Student: The target is an N-acetyltransferase from Alistipes, possibly just one domain of it. What site does this 68-residue minibinder occupy?

Target sequence: MEKPTDTAIRPLHETELPAASALAGRVFAEFEAPEYSPEGIGAFLRFAAPETLAAQHRNGSMQSWGAFRQGTLIGIITLTRRSHLCLLFVEKACHRQGIARALFSALRDHCRTAPDTPRITVNSSPYAVEAYRRLGFRATGGERTVDGIRFTPMEYLFI

Starting binder: DKEIEKKANKLYDELEELLKSGKITKKEAKRIADDTFQKLNEEHPFQYDKIDDGYEKIIKMINSFPDQ

Predicted structure:
Amino acid sequence: MEKPTDTAIRPLHETELPAASALAGRVFAEFEAPEYSPEGIGAFLRFAAPETLAAQHRNGSMQSWGAFRQGTLIGIITLTRRSHLCLLFVEKACHRQGIARALFSALRDHCRTAPDTPRITVNSSPYAVEAYRRLGFRATGGERTVDGIRFTPMEYLFI
Amino acid sequence: DKEIEKKANKLYDELEELLKSGKITKKEAKRIADDTFQKLNEEHPFQYDKIDDGYEKIIKMINSFPDQ
Repeated sequence: MEKPTDTAIRPLHETELPAASALAGRVFAEFEAPEYSPEGIGAFLRFAAPETLAAQHRNGSMQSWGAFRQGTLIGIITLTRRSHLCLLFVEKACHRQGIARALFSALRDHCRTAPDTPRITVNSSPYAVEAYRRLGFRATGGERTVDGIRFTPMEYLFI
Repeated sequence: DKEIEKKANKLYDELEELLKSGKITKKEAKRIADDTFQKLNEEHPFQYDKIDDGYEKIIKMINSFPDQ
């Protein structure tokens, strides 16, 4: 019997978005924020605020999945409308355990059921580029800075 | 921000005119909107609520046309 031990991947309920926001903030602060200007950090924090995520969830423009271990949220992935991946964070203690891949598989399977969805896109932080490459993304352009946010545009093509 | 809103408003007017004149179908208009707003997501990190607002207005407009 082969399974990732005690890790469940599922859609998040609106009531779980404050925990998702807190997780995103912790991981962002440690790994991604050092590469951003104060303006870019502010833009992320406004986007990832609990009330912002809740509003986007309620109006259907965002859909989130969580990874749970023993009832604790340890990772998140969020799709915004179209097919743009806008959040992917895993607790540091849980890195390199296939959790990001499991989260991406849930998002990818969802996107695969939508008509006319040829690709998934992401704006990767400098920190995350290699992780997205290992998930099957490729860069579509060089690193850019927009409004104090450093990112590399990347895409995953459906076969 | 103002750049996102300007691009969305411009696309709205362009697609509306093309639909009214019969130069494109609703399916073609939706494809153009989808491609444009995907690019906006790629160009404007963390502005997804503003981008979605513009997209929804355009989709409502396209859906208001008869199926032809």

Tutor: Its second and third helices and their connecting loop cover a site with a hydrophobic part, including the target's Phe47 and Ile149, and a basic part around Arg81 and Arg82. Every structure and binding effect here is computed, with nothing measured.

Student: Q38D would impair recognition of the target. True?

Tutor: Not true; predicted recognition stays steady. In the binder's second helix, Gln38 hydrogen-bonds to the target's Ser83 and Thr121. Aspartate instead forms a salt bridge with Arg82, apparently an even trade. Gln38 stays.

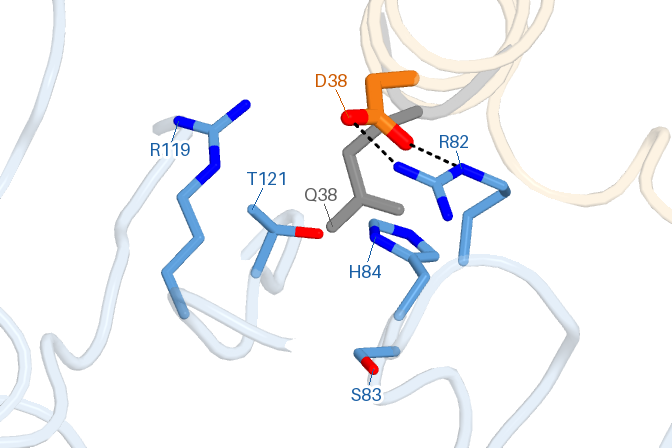
Q38D near target Arg82, Ser83 and Thr121, with the old side chain gray, the new one orange and target residues blue. Only one of the repeated predictions is pictured each time, with dashes for its possible hydrogen bonds; the discussion ignores those that don't recur across predictions.

Student: Tell me plainly whether Y48I helps or harms binding.

Tutor: It harms predicted binding severely and is dropped. Tyr48, in the binder's third helix, nestles against the target's Phe47, Met62, Thr80, His84 and Cys86, and hydrogen-bonds to His84. With isoleucine, the binder's placement becomes uncertain. A shorter side chain without a hydroxyl probably cannot replace this anchor.

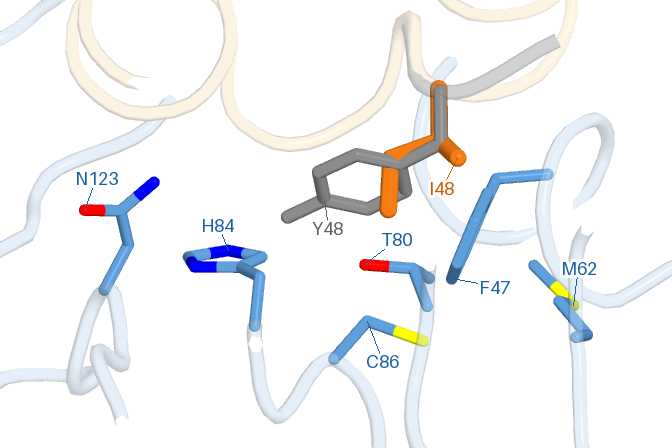
Y48I with target Phe47, Met62, Thr80, His84 and Cys86.

Student: Does D53E improve affinity?

Tutor: No, predicted affinity is steady. Neither acid makes a lasting target contact from this third-helix position, so the extra length seems irrelevant. Asp53 stays.

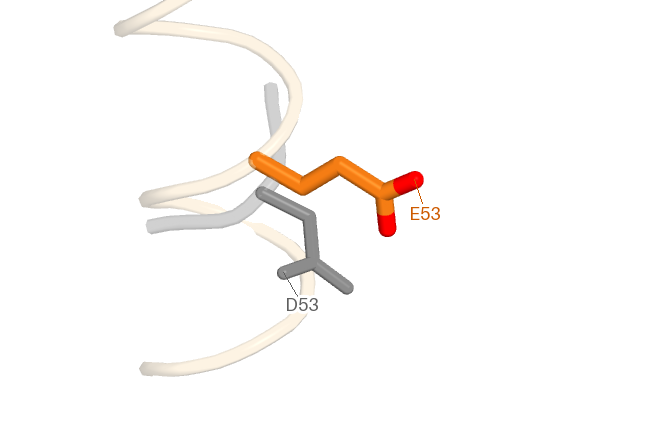
D53E, with no target residue close enough to draw.

Student: Describe how the E42Q variant binds compared with the running best.

Tutor: It is predicted to bind more tightly and becomes the running best. Glu42, late in the binder's second helix, only grazes the target. Glutamine rests against the target's Thr121 and Asn123 and hydrogen-bonds to the backbone of Val122 and Met154. Unlike a carboxylate, its amide can donate hydrogen bonds, which may explain the gain.

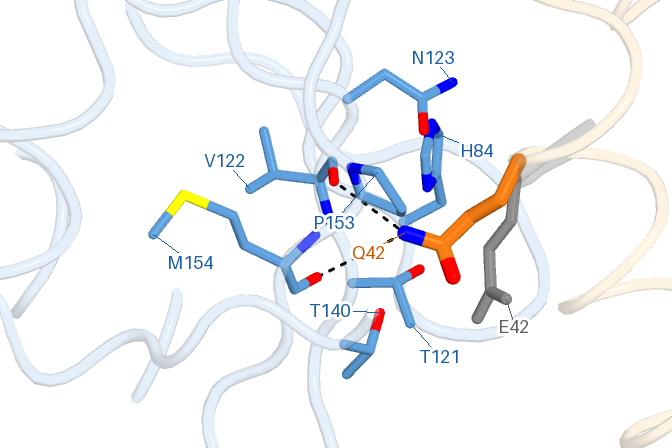
E42Q with target Thr121, Val122, Asn123 and Met154.

Student: Does N41G make the binder stickier?

Tutor: No, less sticky in the model, so Asn41 stays. This second-helix residue lies against the target's His84 and hydrogen-bonds to Arg81's backbone, while its own backbone bonds to Asn123. Glycine merely brushes Asn123. Losing the side chain probably costs both contact and helix stability.

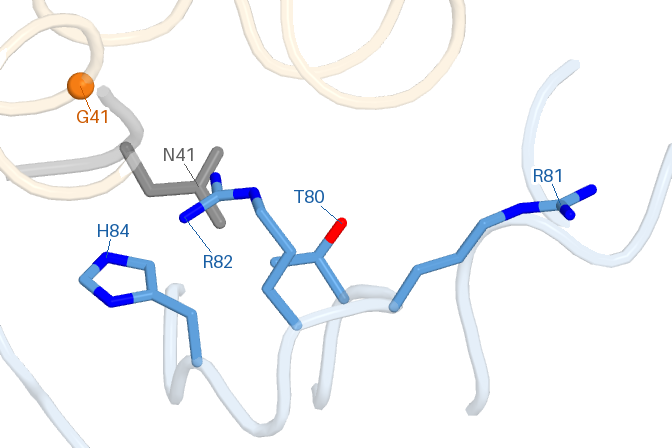
N41G with target Arg81 and His84.

Student: Q38Y would impair recognition. True?

Tutor: True, predicted recognition suffers, and it is discarded. The binder's Gln38 now hydrogen-bonds to the backbone of the target's Arg82 and Arg119. Tyrosine lies against Arg119 and Thr121 and bonds to Glu155, but the binder's Asn41 and Gln42 lose their bonds to target backbone. The bulky ring may unsettle its neighbours.

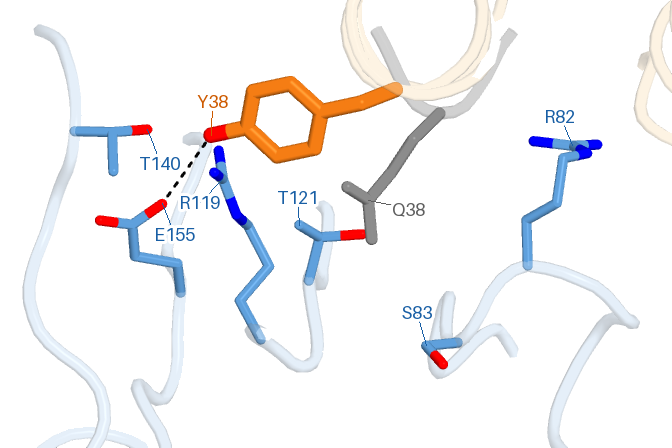
Q38Y with target Arg82, Arg119, Thr121 and Glu155.

Student: Does Q42R help or harm?

Tutor: Neither, really, by prediction. Arginine gives up glutamine's bonds to the target backbone and forms a salt bridge with the target's Glu155, but sits near the like-charged Arg119. Gains and losses plausibly cancel. Gln42 stays.

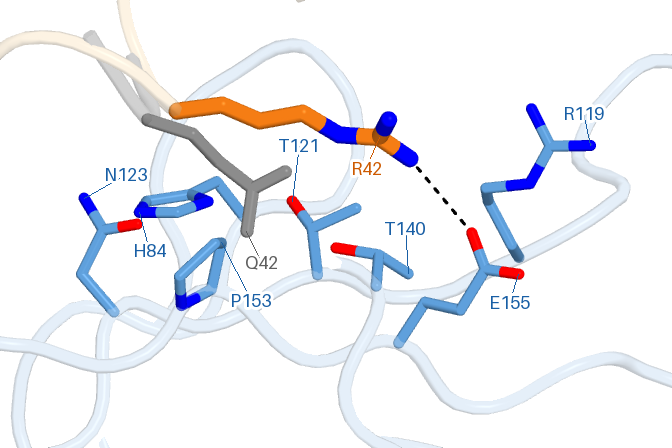
Q42R with target Arg119, Thr121 and Glu155.

Student: Does affinity improve with Q38K?

Tutor: No, computed affinity holds level, and Gln38 remains. Lysine keeps the hydrogen bond to the backbone of the target's Arg82 and lies along Arg82 and Arg119. With aspartate also tolerated earlier, charge seems to matter little here.

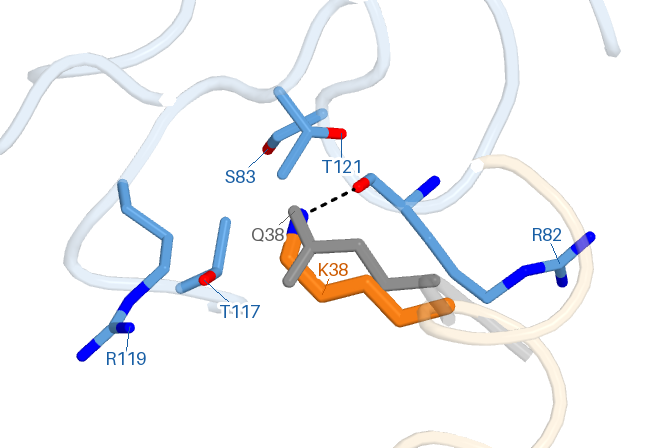
Q38K with target Arg82 and Arg119.

Student: How does the P45Y variant compare with the running best?

Tutor: It is predicted to bind far more weakly and is set aside. Pro45, in the binder's loop, fits against the target's hydrophobic Val146, Ile149 and Phe151. Tyrosine keeps the latter two and bonds to Asn123's backbone, but loses Val146, while the binder's Tyr48 loses touch with target Thr80. Proline's compactness and rigidity probably suit this spot.

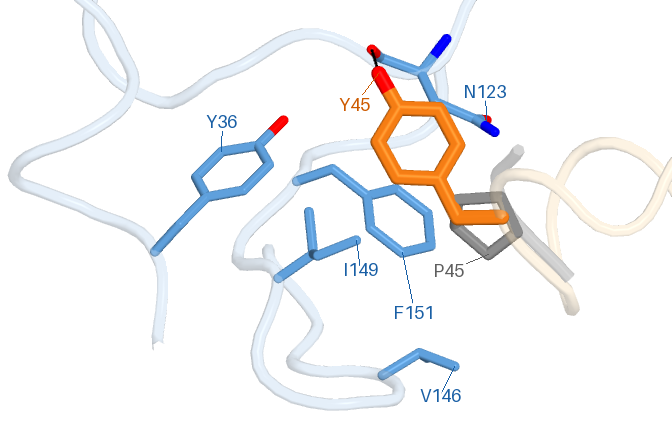
P45Y with target Asn123, Val146, Ile149 and Phe151.

Student: Is the binder stickier with D52N?

Tutor: Yes, stickier in the model, making this the running best. In the binder's third helix, Asp52 has a salt bridge with the target's Arg82. Asparagine instead hydrogen-bonds to the target's Gln56 and Thr80 and touches Ser61, while the binder's Asp34 pairs with Arg82. A neutral amide seems to suit these uncharged polar partners.

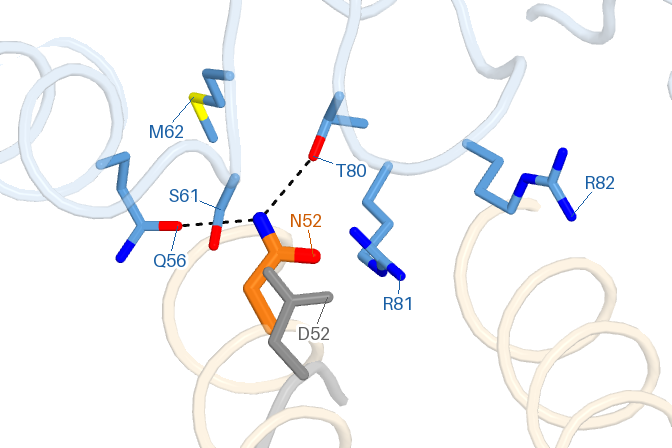
D52N with target Gln56, Ser61, Thr80 and Arg82.

Student: R31N would impair recognition. True?

Tutor: Not true; recognition is expected to stay the same. Neither residue holds a stable target contact from this position in the binder's second helix. Arg31 is retained.

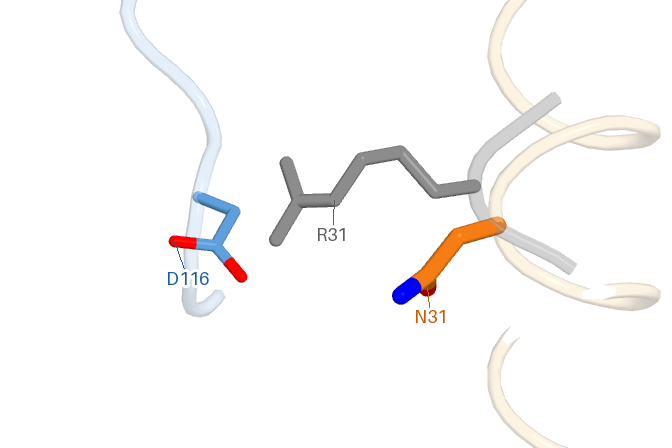
R31N with target Asp116.

Student: Plainly, does P45L help or harm?

Tutor: It harms predicted binding, so Pro45 stays. Leucine keeps the target's Ile149 and Phe151 and reaches Tyr36 and Asn123 but, like tyrosine, loses Val146. Hydrophobicity alone seems insufficient; proline's shape probably matters.

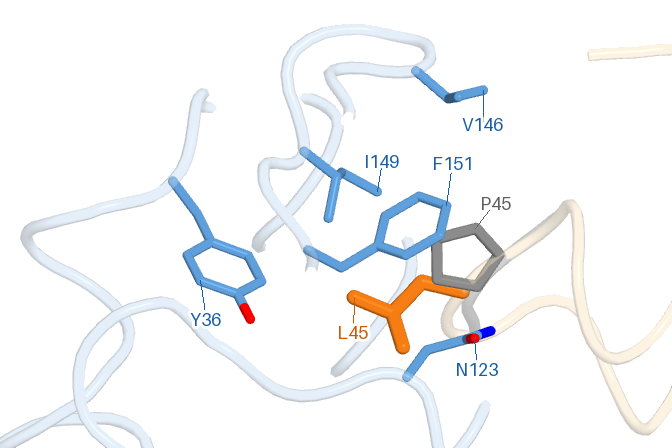
P45L with target Tyr36, Asn123, Val146, Ile149 and Phe151.

Student: Would Q47A improve affinity?

Tutor: No, predicted affinity hardly moves. Gln47, in the binder's loop, hydrogen-bonds to the target's Arg46, which alanine only skims. That bond appears dispensable, though Gln47 is kept.

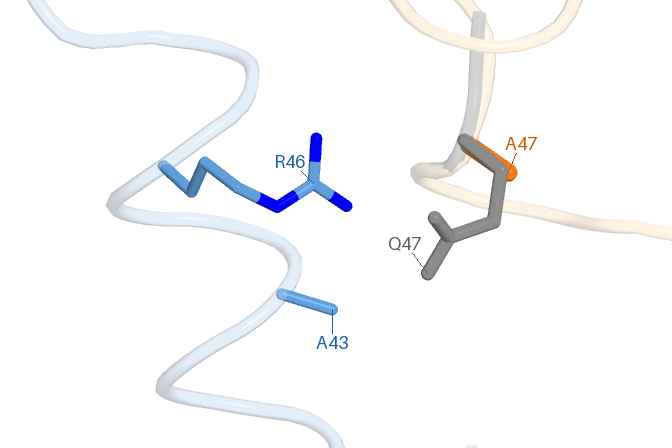
Q47A with target Ala43 and Arg46.

Student: Describe the E43Q variant's binding against the running best.

Tutor: It binds about equally in the model. At the end of the binder's second helix, Glu43 grazes the target's Arg144 and Val146, and glutamine grazes Val146 and Phe151. Such faint contact probably makes the charge unimportant. Glu43 stays.

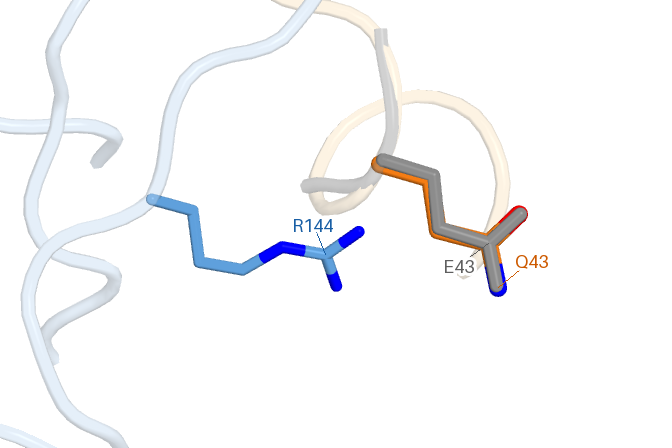
E43Q with target Arg144.

Student: Does N41I make it stickier?

Tutor: No, it is predicted to be less sticky and is dropped. Isoleucine retains contact with the target's His84 and Asn123 and leans on Arg81, but its side chain cannot hydrogen-bond as asparagine does. The binder's Asp34 also loses its salt bridge to target Arg82. Alongside glycine, this suggests a polar side chain suits position 41.

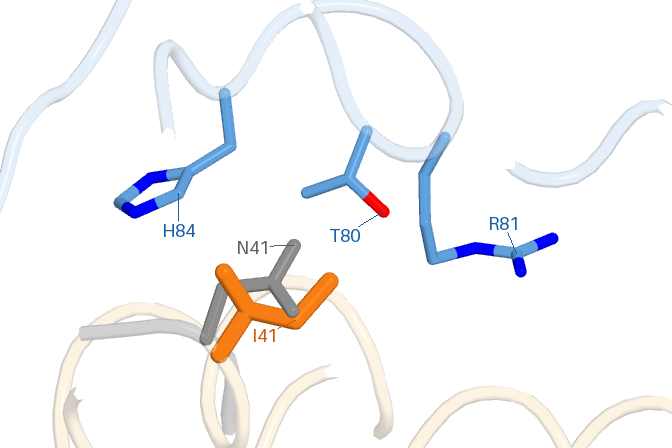
N41I with target Arg81 and His84.

Student: N41D would impair recognition. True?

Tutor: Not true; predicted recognition improves, giving a new running best. Aspartate stays against the target's His84 and replaces the bond to Arg81's backbone with a salt bridge to its side chain. The binder's Asp35 also pairs with target Arg119. An acid of asparagine's size seems well matched to this basic patch.

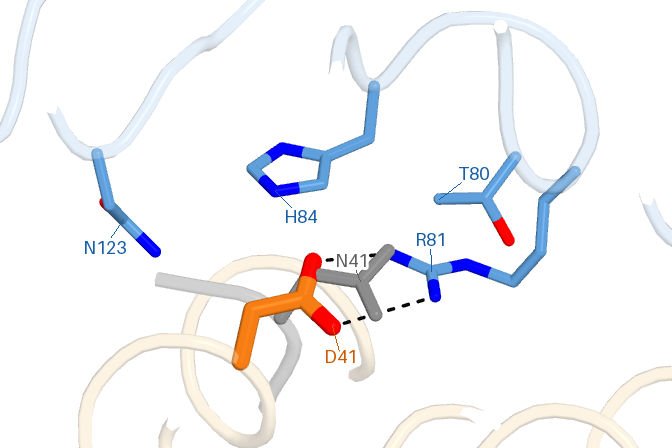
N41D with target Arg81, His84 and Asn123.

Student: Tell me whether N52K helps or harms.

Tutor: It harms predicted binding greatly and is not kept. The binder's Asn52 hydrogen-bonds to the target's Gln56, Thr80 and Arg81; lysine loses these bonds and just rests on Asn59 and Ser61. The salt bridges from the binder's Asp34 and Asp35 also vanish. A long, positive side chain probably fits poorly beside the target's arginines.

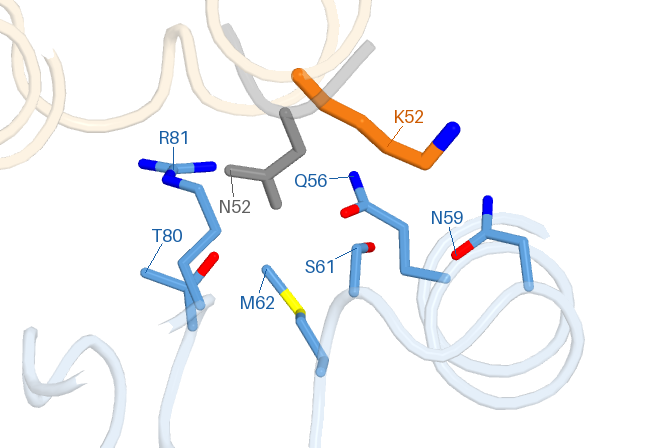
N52K with target Gln56, Asn59, Ser61, Thr80 and Arg81.

Student: Which design is best overall?

Tutor: The one carrying E42Q, D52N and N41D. It is predicted to bind far better than the start, with a confidently modelled interface.

Final binder: DKEIEKKANKLYDELEELLKSGKITKKEAKRIADDTFQKLDQEHPFQYDKINDGYEKIIKMINSFPDQ

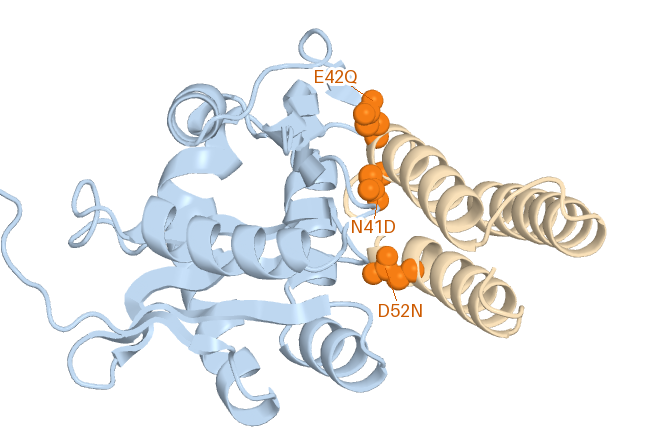
The final complex, with the target pale blue, the binder pale orange and side chains that differ from the start as orange spheres.

Student: What does this target want from a binder?

Tutor: The predictions favor a hydrophobic centre: the binder's Tyr48 against target Phe47, Met62 and His84, and compact Pro45 against Val146, Ile149 and Phe151. The binder's Phe46 adds contacts with target Tyr36, Phe44 and Phe47, though no substitution tests it.

Around that centre, they favor a short acid at binder position 41 facing target Arg81, with Asp34 and Asp35 meeting Arg82 and Arg119. Yet acids are not preferred everywhere: amides do better at 42 and 52. Arginine also serves at 42, and Gln42's partners shift to target Arg144, Phe151 and Pro153 in the final model, so its particular bonds are uncertain. Binder positions 31, 43, 47 and 53 tolerate the substitutions tried, and 38 accepts either charge.

The predictions argue most strongly against isoleucine at 48, tyrosine at 45 and lysine at 52, and also against leucine at 45, tyrosine at 38, and glycine or isoleucine at 41.